Mutations at the interface of a minibinder with a YlmC/YmxH sporulation protein

The target was a sporulation protein of the YlmC/YmxH family from Clostridia, possibly a single domain of it.

Target sequence: MYKSSDLREKDVINISDGKRLGKVCDLEVDIKTGKVDAIVVPAPFSVGNIFSKEKDYVIPWDKIKKIGEDVILVEI

Starting minibinder sequence: NSNELYLVVAIVTLMGEPFEIYFWATEKELEDILKSLKEGKPVKVRVSDDVEPGEESVKLDPEGIENFLKELRNQ

Predicted complex (target, then binder):
């Protein structure tokens, strides 16, 4: 059984472009099924984000391809 | 005591693997979570990385949170 701190320590990598999105800050959980519906990764700061209050990445569970020791691979 | 934090625990499944997740929540945040649970909405939880083994916790389900809030308010 893994702990939530283990999830927070992993880097989230988008395999579509190789970009490191950041680390998991939140989970969206369906209590009825006990399943994680999505992971939430904070949006990176950029000039484009300064005026729009850019939203966090909400990555649905079906876009998560692998949970490794040091990384979480997603395809978005 | 509106600034006091309470530890919440749940066991969730991600990619077929069980995870024991913990997060800290204020009384107000517990009320908001309870409302979301009663409406059948997914619950957004902040992932904690600093949890002591054996620390007392509130179970993340409608009855657990509702009972805890009642006890907290000395009802």
């Amino acid at each position: 059984m893994y702990k939530s701190s283990d999830l927070r320590e992993k880097d989230v990598i988008n395999i579509s472009d190789g970009k490191r999105l950041g680390k998991v800050c939140d989970l969206e959980v369906d209590i009825k099924t006990g399943k994680v519906d999505a992971i939430v990764v904070p949006a990176p700061f950029s000039v484009g984000n300064i005026f729009s209050k850019e939203k966090d990445y909400v990555i649905p569970w079906d876009k998560i391809k692998k949970i490794g020791e040091d990384v979480i691979l997603v395809e978005i | 005591n509106s600034n006091e934090l309470y530890l919440v625990v749940a066991i969730v499944t991600l990619m077929g693997e069980p995870f024991e997740i913990y997060f800290w929540a204020t009384e107000k945040e517990l009320e908001d979570i309870l409302k979301s649970l009663k409406e059948g909405k997914p619950v957004k939880v902040r992932v904690s990385d600093d949890v002591e083994p054996g620390e007392e916790s509130v179970k993340l389900d409608p009855e657990g949170i509702e009972n805890f809030l009642k006890e907290l308010r000395n009802q």

All structures and changes in binding described here were computed, and none was measured in the laboratory.

The first mutant, V12A+E17I+P18V+V47I, was predicted to bind far more weakly than the starting design. Originally, binder V12 lay against target V29 and V36, binder E17 and P18 met the target's N-terminus, and binder V47 touched target S4, D26 and L27. The mutant could not be placed reliably, and no single mutation could be blamed.

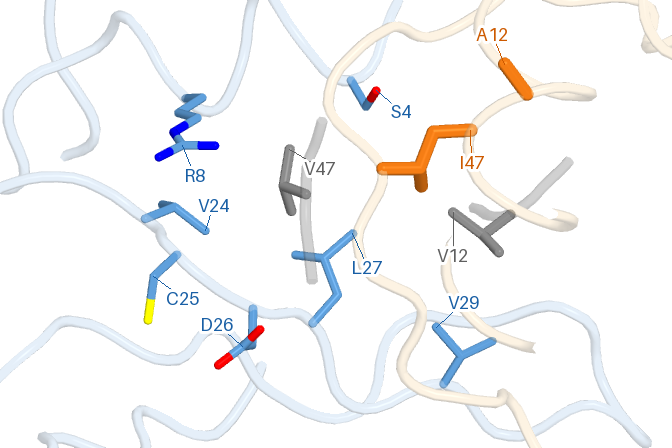
V47I and V12A laid onto the starting pose near target S4, D26, L27 and V29, with old side chains in gray, new ones in orange and target residues in blue. Each close-up shows one of several predicted models, with close polar atoms joined by dashes; the discussion ignores those that don't recur across predictions.

In the R46Y mutant, predicted recognition of the target was poorer. The arginine, on the binder's third strand, had formed a salt bridge with target D26. Tyrosine cannot supply that positive charge, which may explain why no dependable complex emerged.

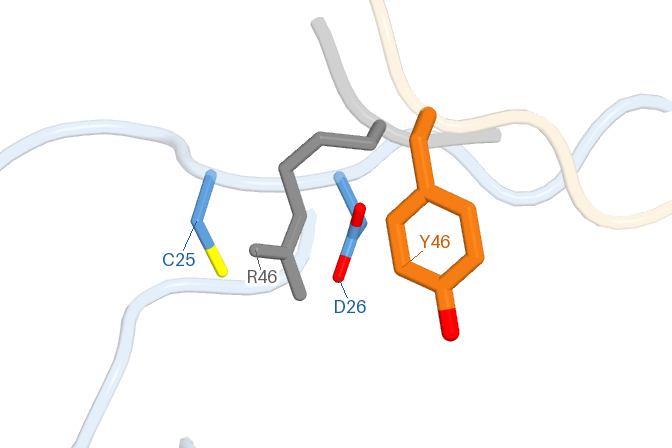
R46Y beside target C25 and D26.

The binder with P18V+F19Y+I21S+L60F was a weaker predicted hit than the starting design. Binder F19 had rested on target Y2 and L7, and binder I21 on target S4 and L27. Added polarity may have suited this largely nonpolar surface badly, but the pose was uncertain and the effects of the mutations could not be separated.

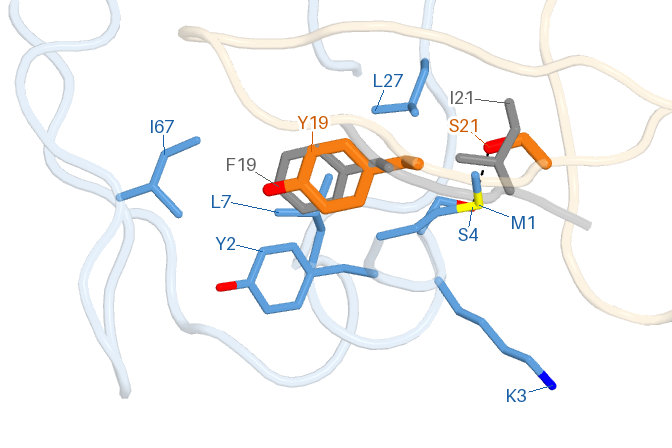
F19Y and I21S near target Y2, S4, L7 and L27.

If S48T were made, binding would probably be unchanged. Threonine preserved the hydrogen bond from the third strand to target S4, an interaction involving the backbone that apparently tolerated the extra methyl group. The starting design was retained.

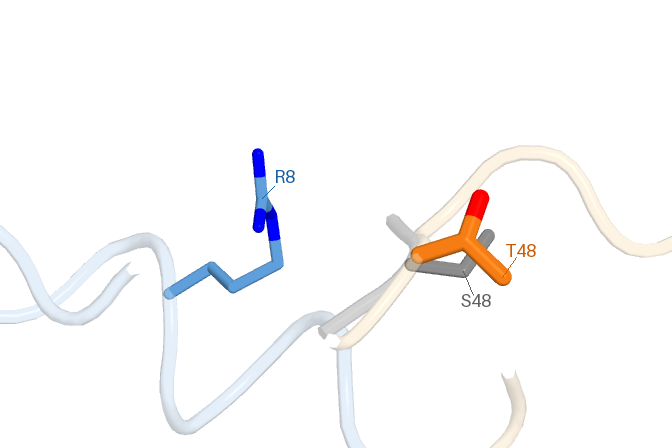
S48T near target R8.

In the V43R mutant, modelled recognition was intact but no better, and the mutation was set aside. This loop residue still leaned on target I31, while its backbone hydrogen bond moved from target V29 to I31. The aliphatic stem of arginine may have stood in for valine.

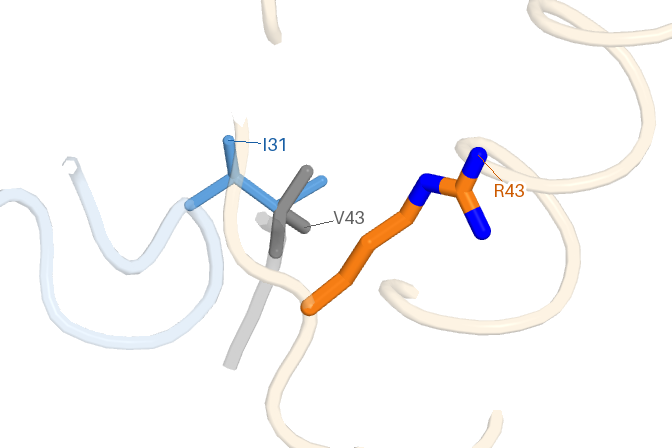
V43R beside target I31, with the old binder laid onto the new pose.

The binder with D49L was a far stronger predicted hit and became the best design so far. Aspartate, in the loop after the third strand, had touched target S5 and R8. Leucine reached target S4, L7, R8, V24, C25 and L27, and its backbone paired with that of C25. A nonpolar side chain probably suited this hydrophobic patch better than a carboxylate, which is costly to bury. Elsewhere, binder L14 gained contact with target I64, and binder L37 with target K32.

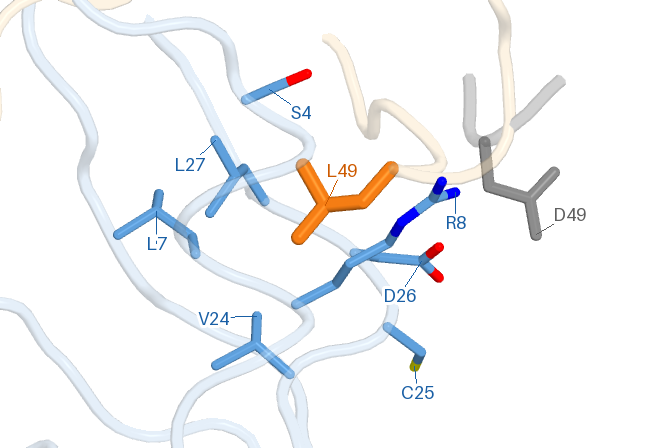
D49L among target L7, R8, V24, C25 and L27, with the old binder laid onto the new pose.

If R46W were added to the D49L design, binding would probably be severely compromised. Arginine had lain across target D26 and V40 and paired its charge with D26, whereas tryptophan gave no credible pose. As with tyrosine, a neutral ring seemed a poor substitute beside an acidic residue.

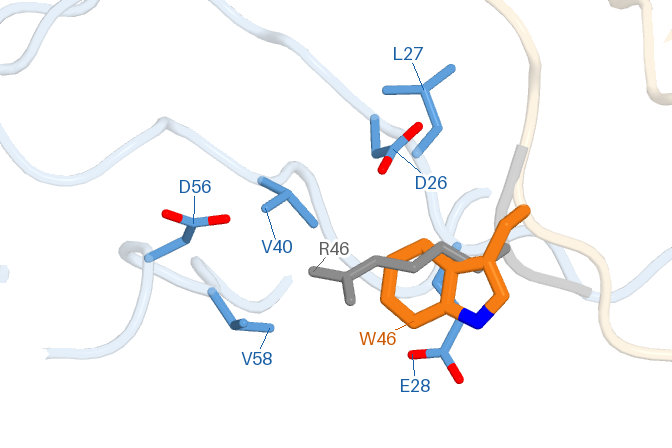
R46W near target D26, E28, V40 and D56.

In the V43N mutant, predicted recognition was poorer than with D49L alone. Asparagine kept the packing and backbone pairing with target I31, but the hydrogen bond to target D30 disappeared, as did the contact of binder L37 with target K32. A polar amide may have seated this loop less well than valine.

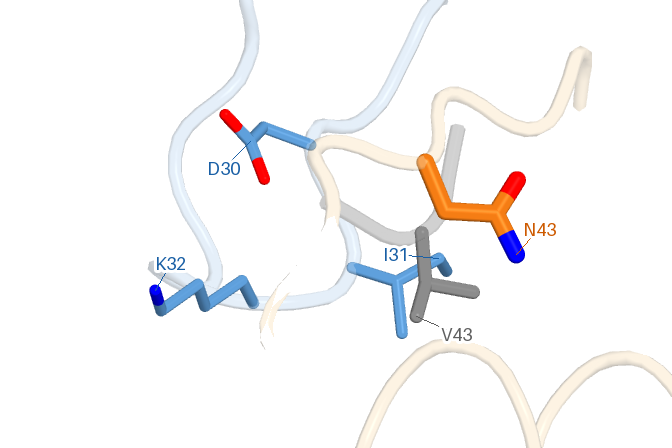
V43N beside target D30, I31 and K32.

The binder with L37Y was a far weaker predicted hit than the best design so far. From the first helix, leucine had contacted target I31 and K32, but tyrosine retained only K32. The salt bridge from binder E52 to target R8 was also lost. The larger ring probably could not fit against target I31 as leucine had.

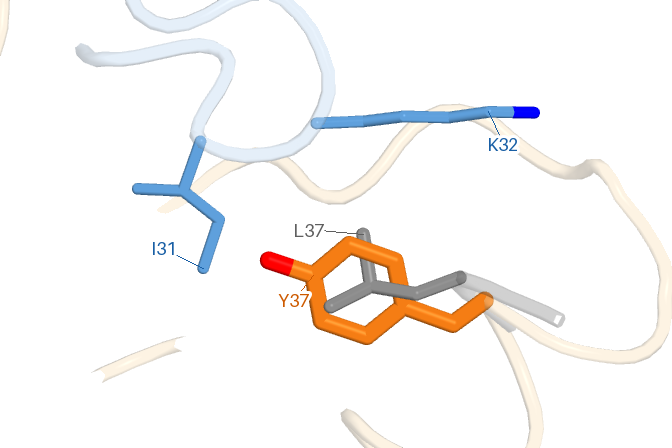
L37Y beside target I31 and K32.

If V12Y were made, binding would probably be greatly impaired. This first-strand valine had nestled against target V29, G34 and V36. The site may be too tight for tyrosine, although the mutant gave no trustworthy pose in which to check this.

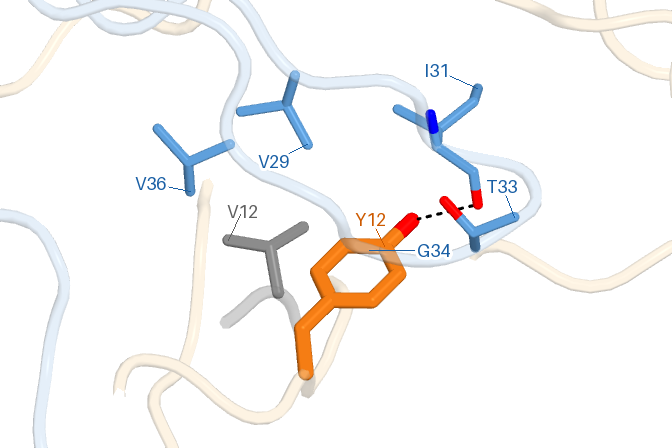
V12Y near target V29, G34 and V36.

When V43R was tried in the D49L background, predicted recognition was poorer. Like asparagine, arginine held on to target I31 but lost the hydrogen bond to target D30, and binder L14 and L37 parted from target I64 and K32, respectively. These contacts had arrived with D49L, which may explain why the same mutation had been harmless earlier.

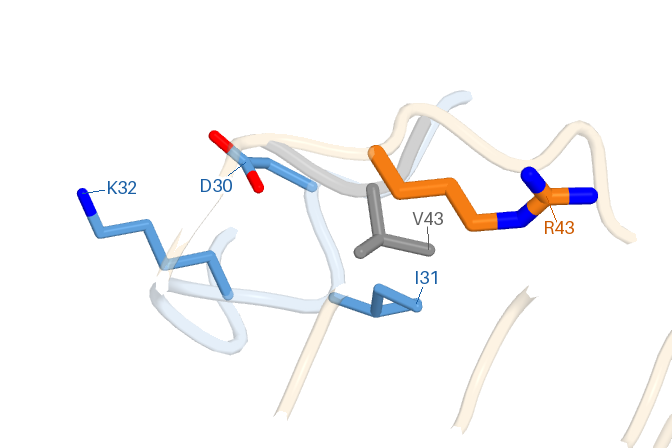
V43R beside target D30, I31 and K32.

The binder with L60A was a stronger predicted hit, making D49L+L60A the best design so far. The loop leucine had pressed on target I31, which alanine only grazed. However, binder F23 now reached I31, and binder R46 gained a salt bridge with target D56. Removing bulk may have let neighbouring side chains settle more favorably.

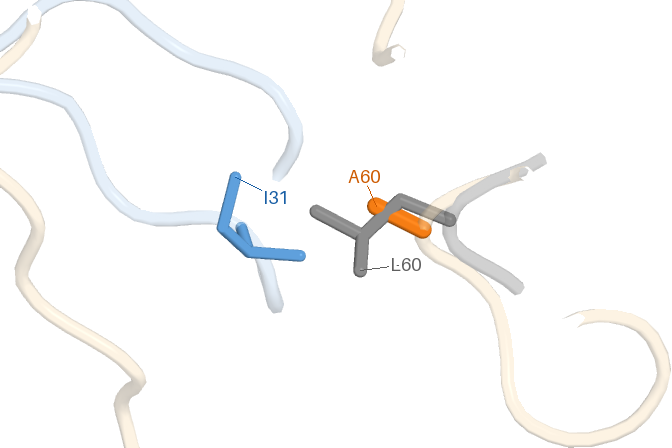
L60A near target I31.

If K70E were added, binding would probably be unaffected. Neither side chain at this position in the second helix made lasting contact with the target, consistent with the charge reversal mattering little. It was not carried forward.

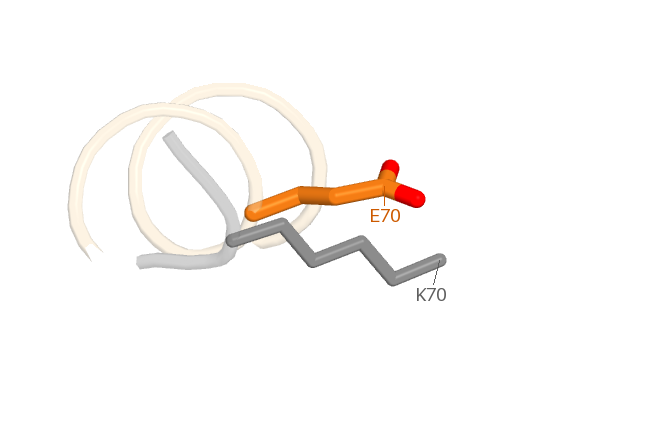
K70E, with no target residue close enough to be drawn.

In the K41R mutant, computed recognition was essentially the same. Both lysine and arginine in this loop merely brushed target K32, and the exchange preserved the charge. The best design so far remained D49L+L60A.

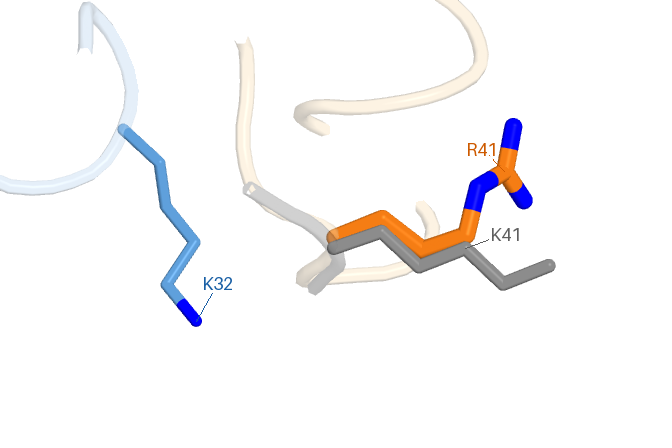
K41R near target K32.

The binder with R46W, now on the D49L+L60A background, was a far weaker predicted hit. This time tryptophan could be placed, lying over target D26, L27, E28 and V40, but the salt bridges to target D26 and D56 were gone. Binder L49 also lost its backbone pairing with target C25. Broader packing apparently did not compensate for the missing charge.

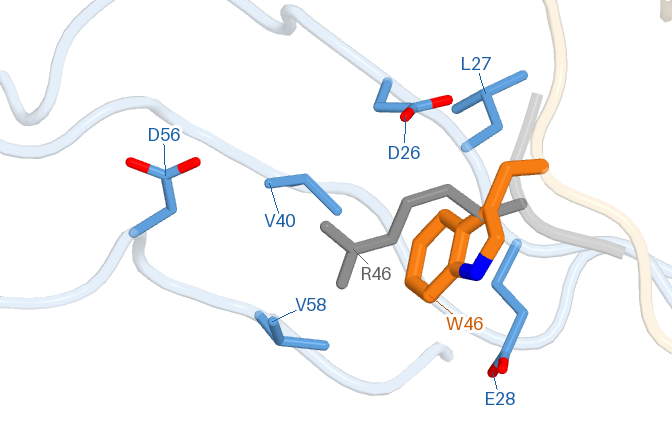
R46W among target D26, L27, E28, V40 and D56.

If P18L were made, binding would probably stay much as it was. Leucine, like proline, rested on target M1 from the second strand. It gained a backbone hydrogen bond with target Y2 while binder E20 lost its bond to target S4, perhaps an even trade. Proline was kept.

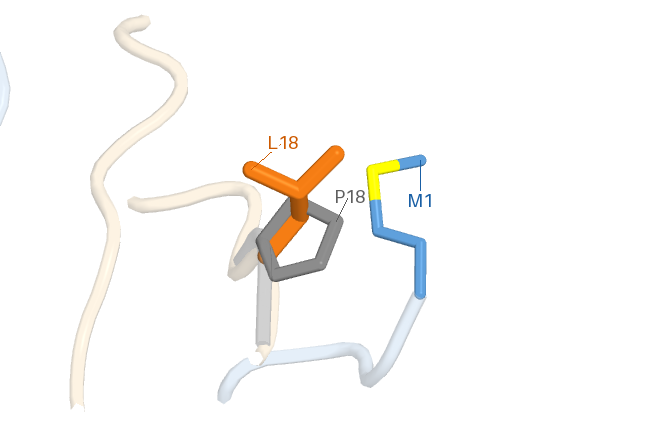
P18L beside target M1.

In the T13E+E17M+I21V+V45L mutant, predicted recognition was better, and all four mutations were carried forward. Binder E13 kept the backbone pairing with target G34 and V36 and added a salt bridge to target K35. Binder M17 lay against target Y2 and I67, where glutamate had made no steady contact. Binder L45 kept its backbone bond to target V29 and reached target I31, while binder V21 stayed peripheral. Charge pairing and added nonpolar contact plausibly outweighed the withdrawal of binder M15 from target K65 and K66, but no mutation was tested alone.

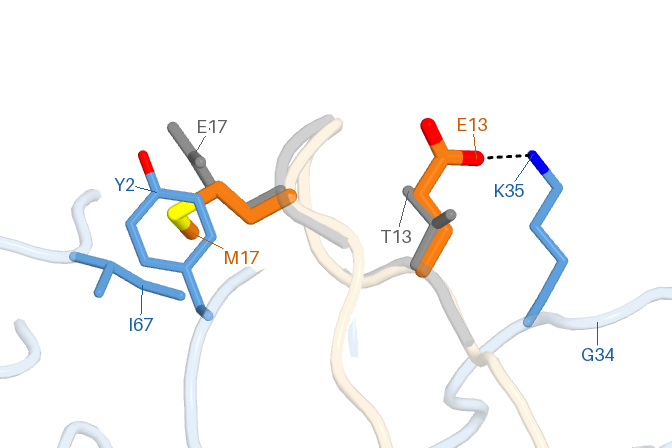
T13E and E17M near target Y2, G34, K35 and I67.

The binder with P18D was a predicted hit comparable to the best design so far and was not adopted. Aspartate stopped packing against target Y2 but kept the backbone bond to it, along with the contact with target M1. As with leucine, the identity of the side chain seemed to matter little.

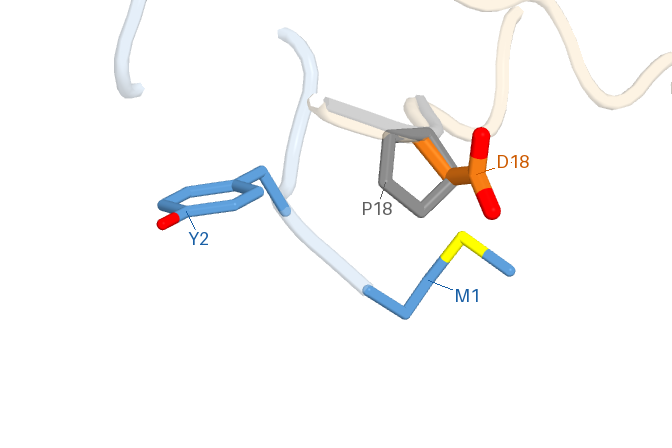
P18D beside target M1 and Y2.

The best design overall carried T13E+E17M+I21V+V45L+D49L+L60A. Its interface was modelled with confidence, and it was predicted to bind far better than the starting design.

Final sequence: NSNELYLVVAIVELMGMPFEVYFWATEKELEDILKSLKEGKPVKLRVSLDVEPGEESVKADPEGIENFLKELRNQ

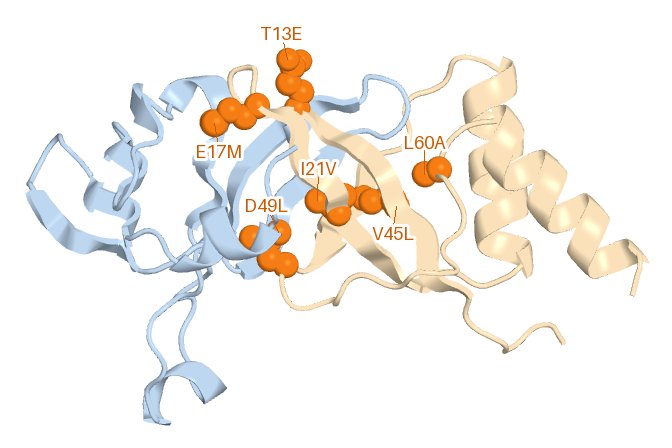
The whole final complex, with the target in pale blue, the binder in pale orange and side chains that differ from the start as orange spheres.

Taken together, the predictions favored a binder that paired its backbone with the target's strands, through binder position 13 at target G34 and V36, and binder positions 43, 45, 47 and 49 along target I31, V29, L27 and C25. Around this framework they favored aliphatic side chains of fitting size: above all leucine at 49 for the patch around target V24 and L27, then valine at 12 against target V29 and V36, and leucine at 37 and valine at 43 against target I31, with a small alanine at 60. Arginine was preferred at binder position 46, facing the acidic target residues D26, E28 and D56. Binder E13, M17, V21 and L45 were supported only as a group.

The predictions argued against tyrosine at binder positions 12 and 37, aromatic replacements for binder R46 and, once L49 was present, polar or charged residues at 43. The single mutations tried at binder positions 18, 41, 48 and 70 made little predicted difference.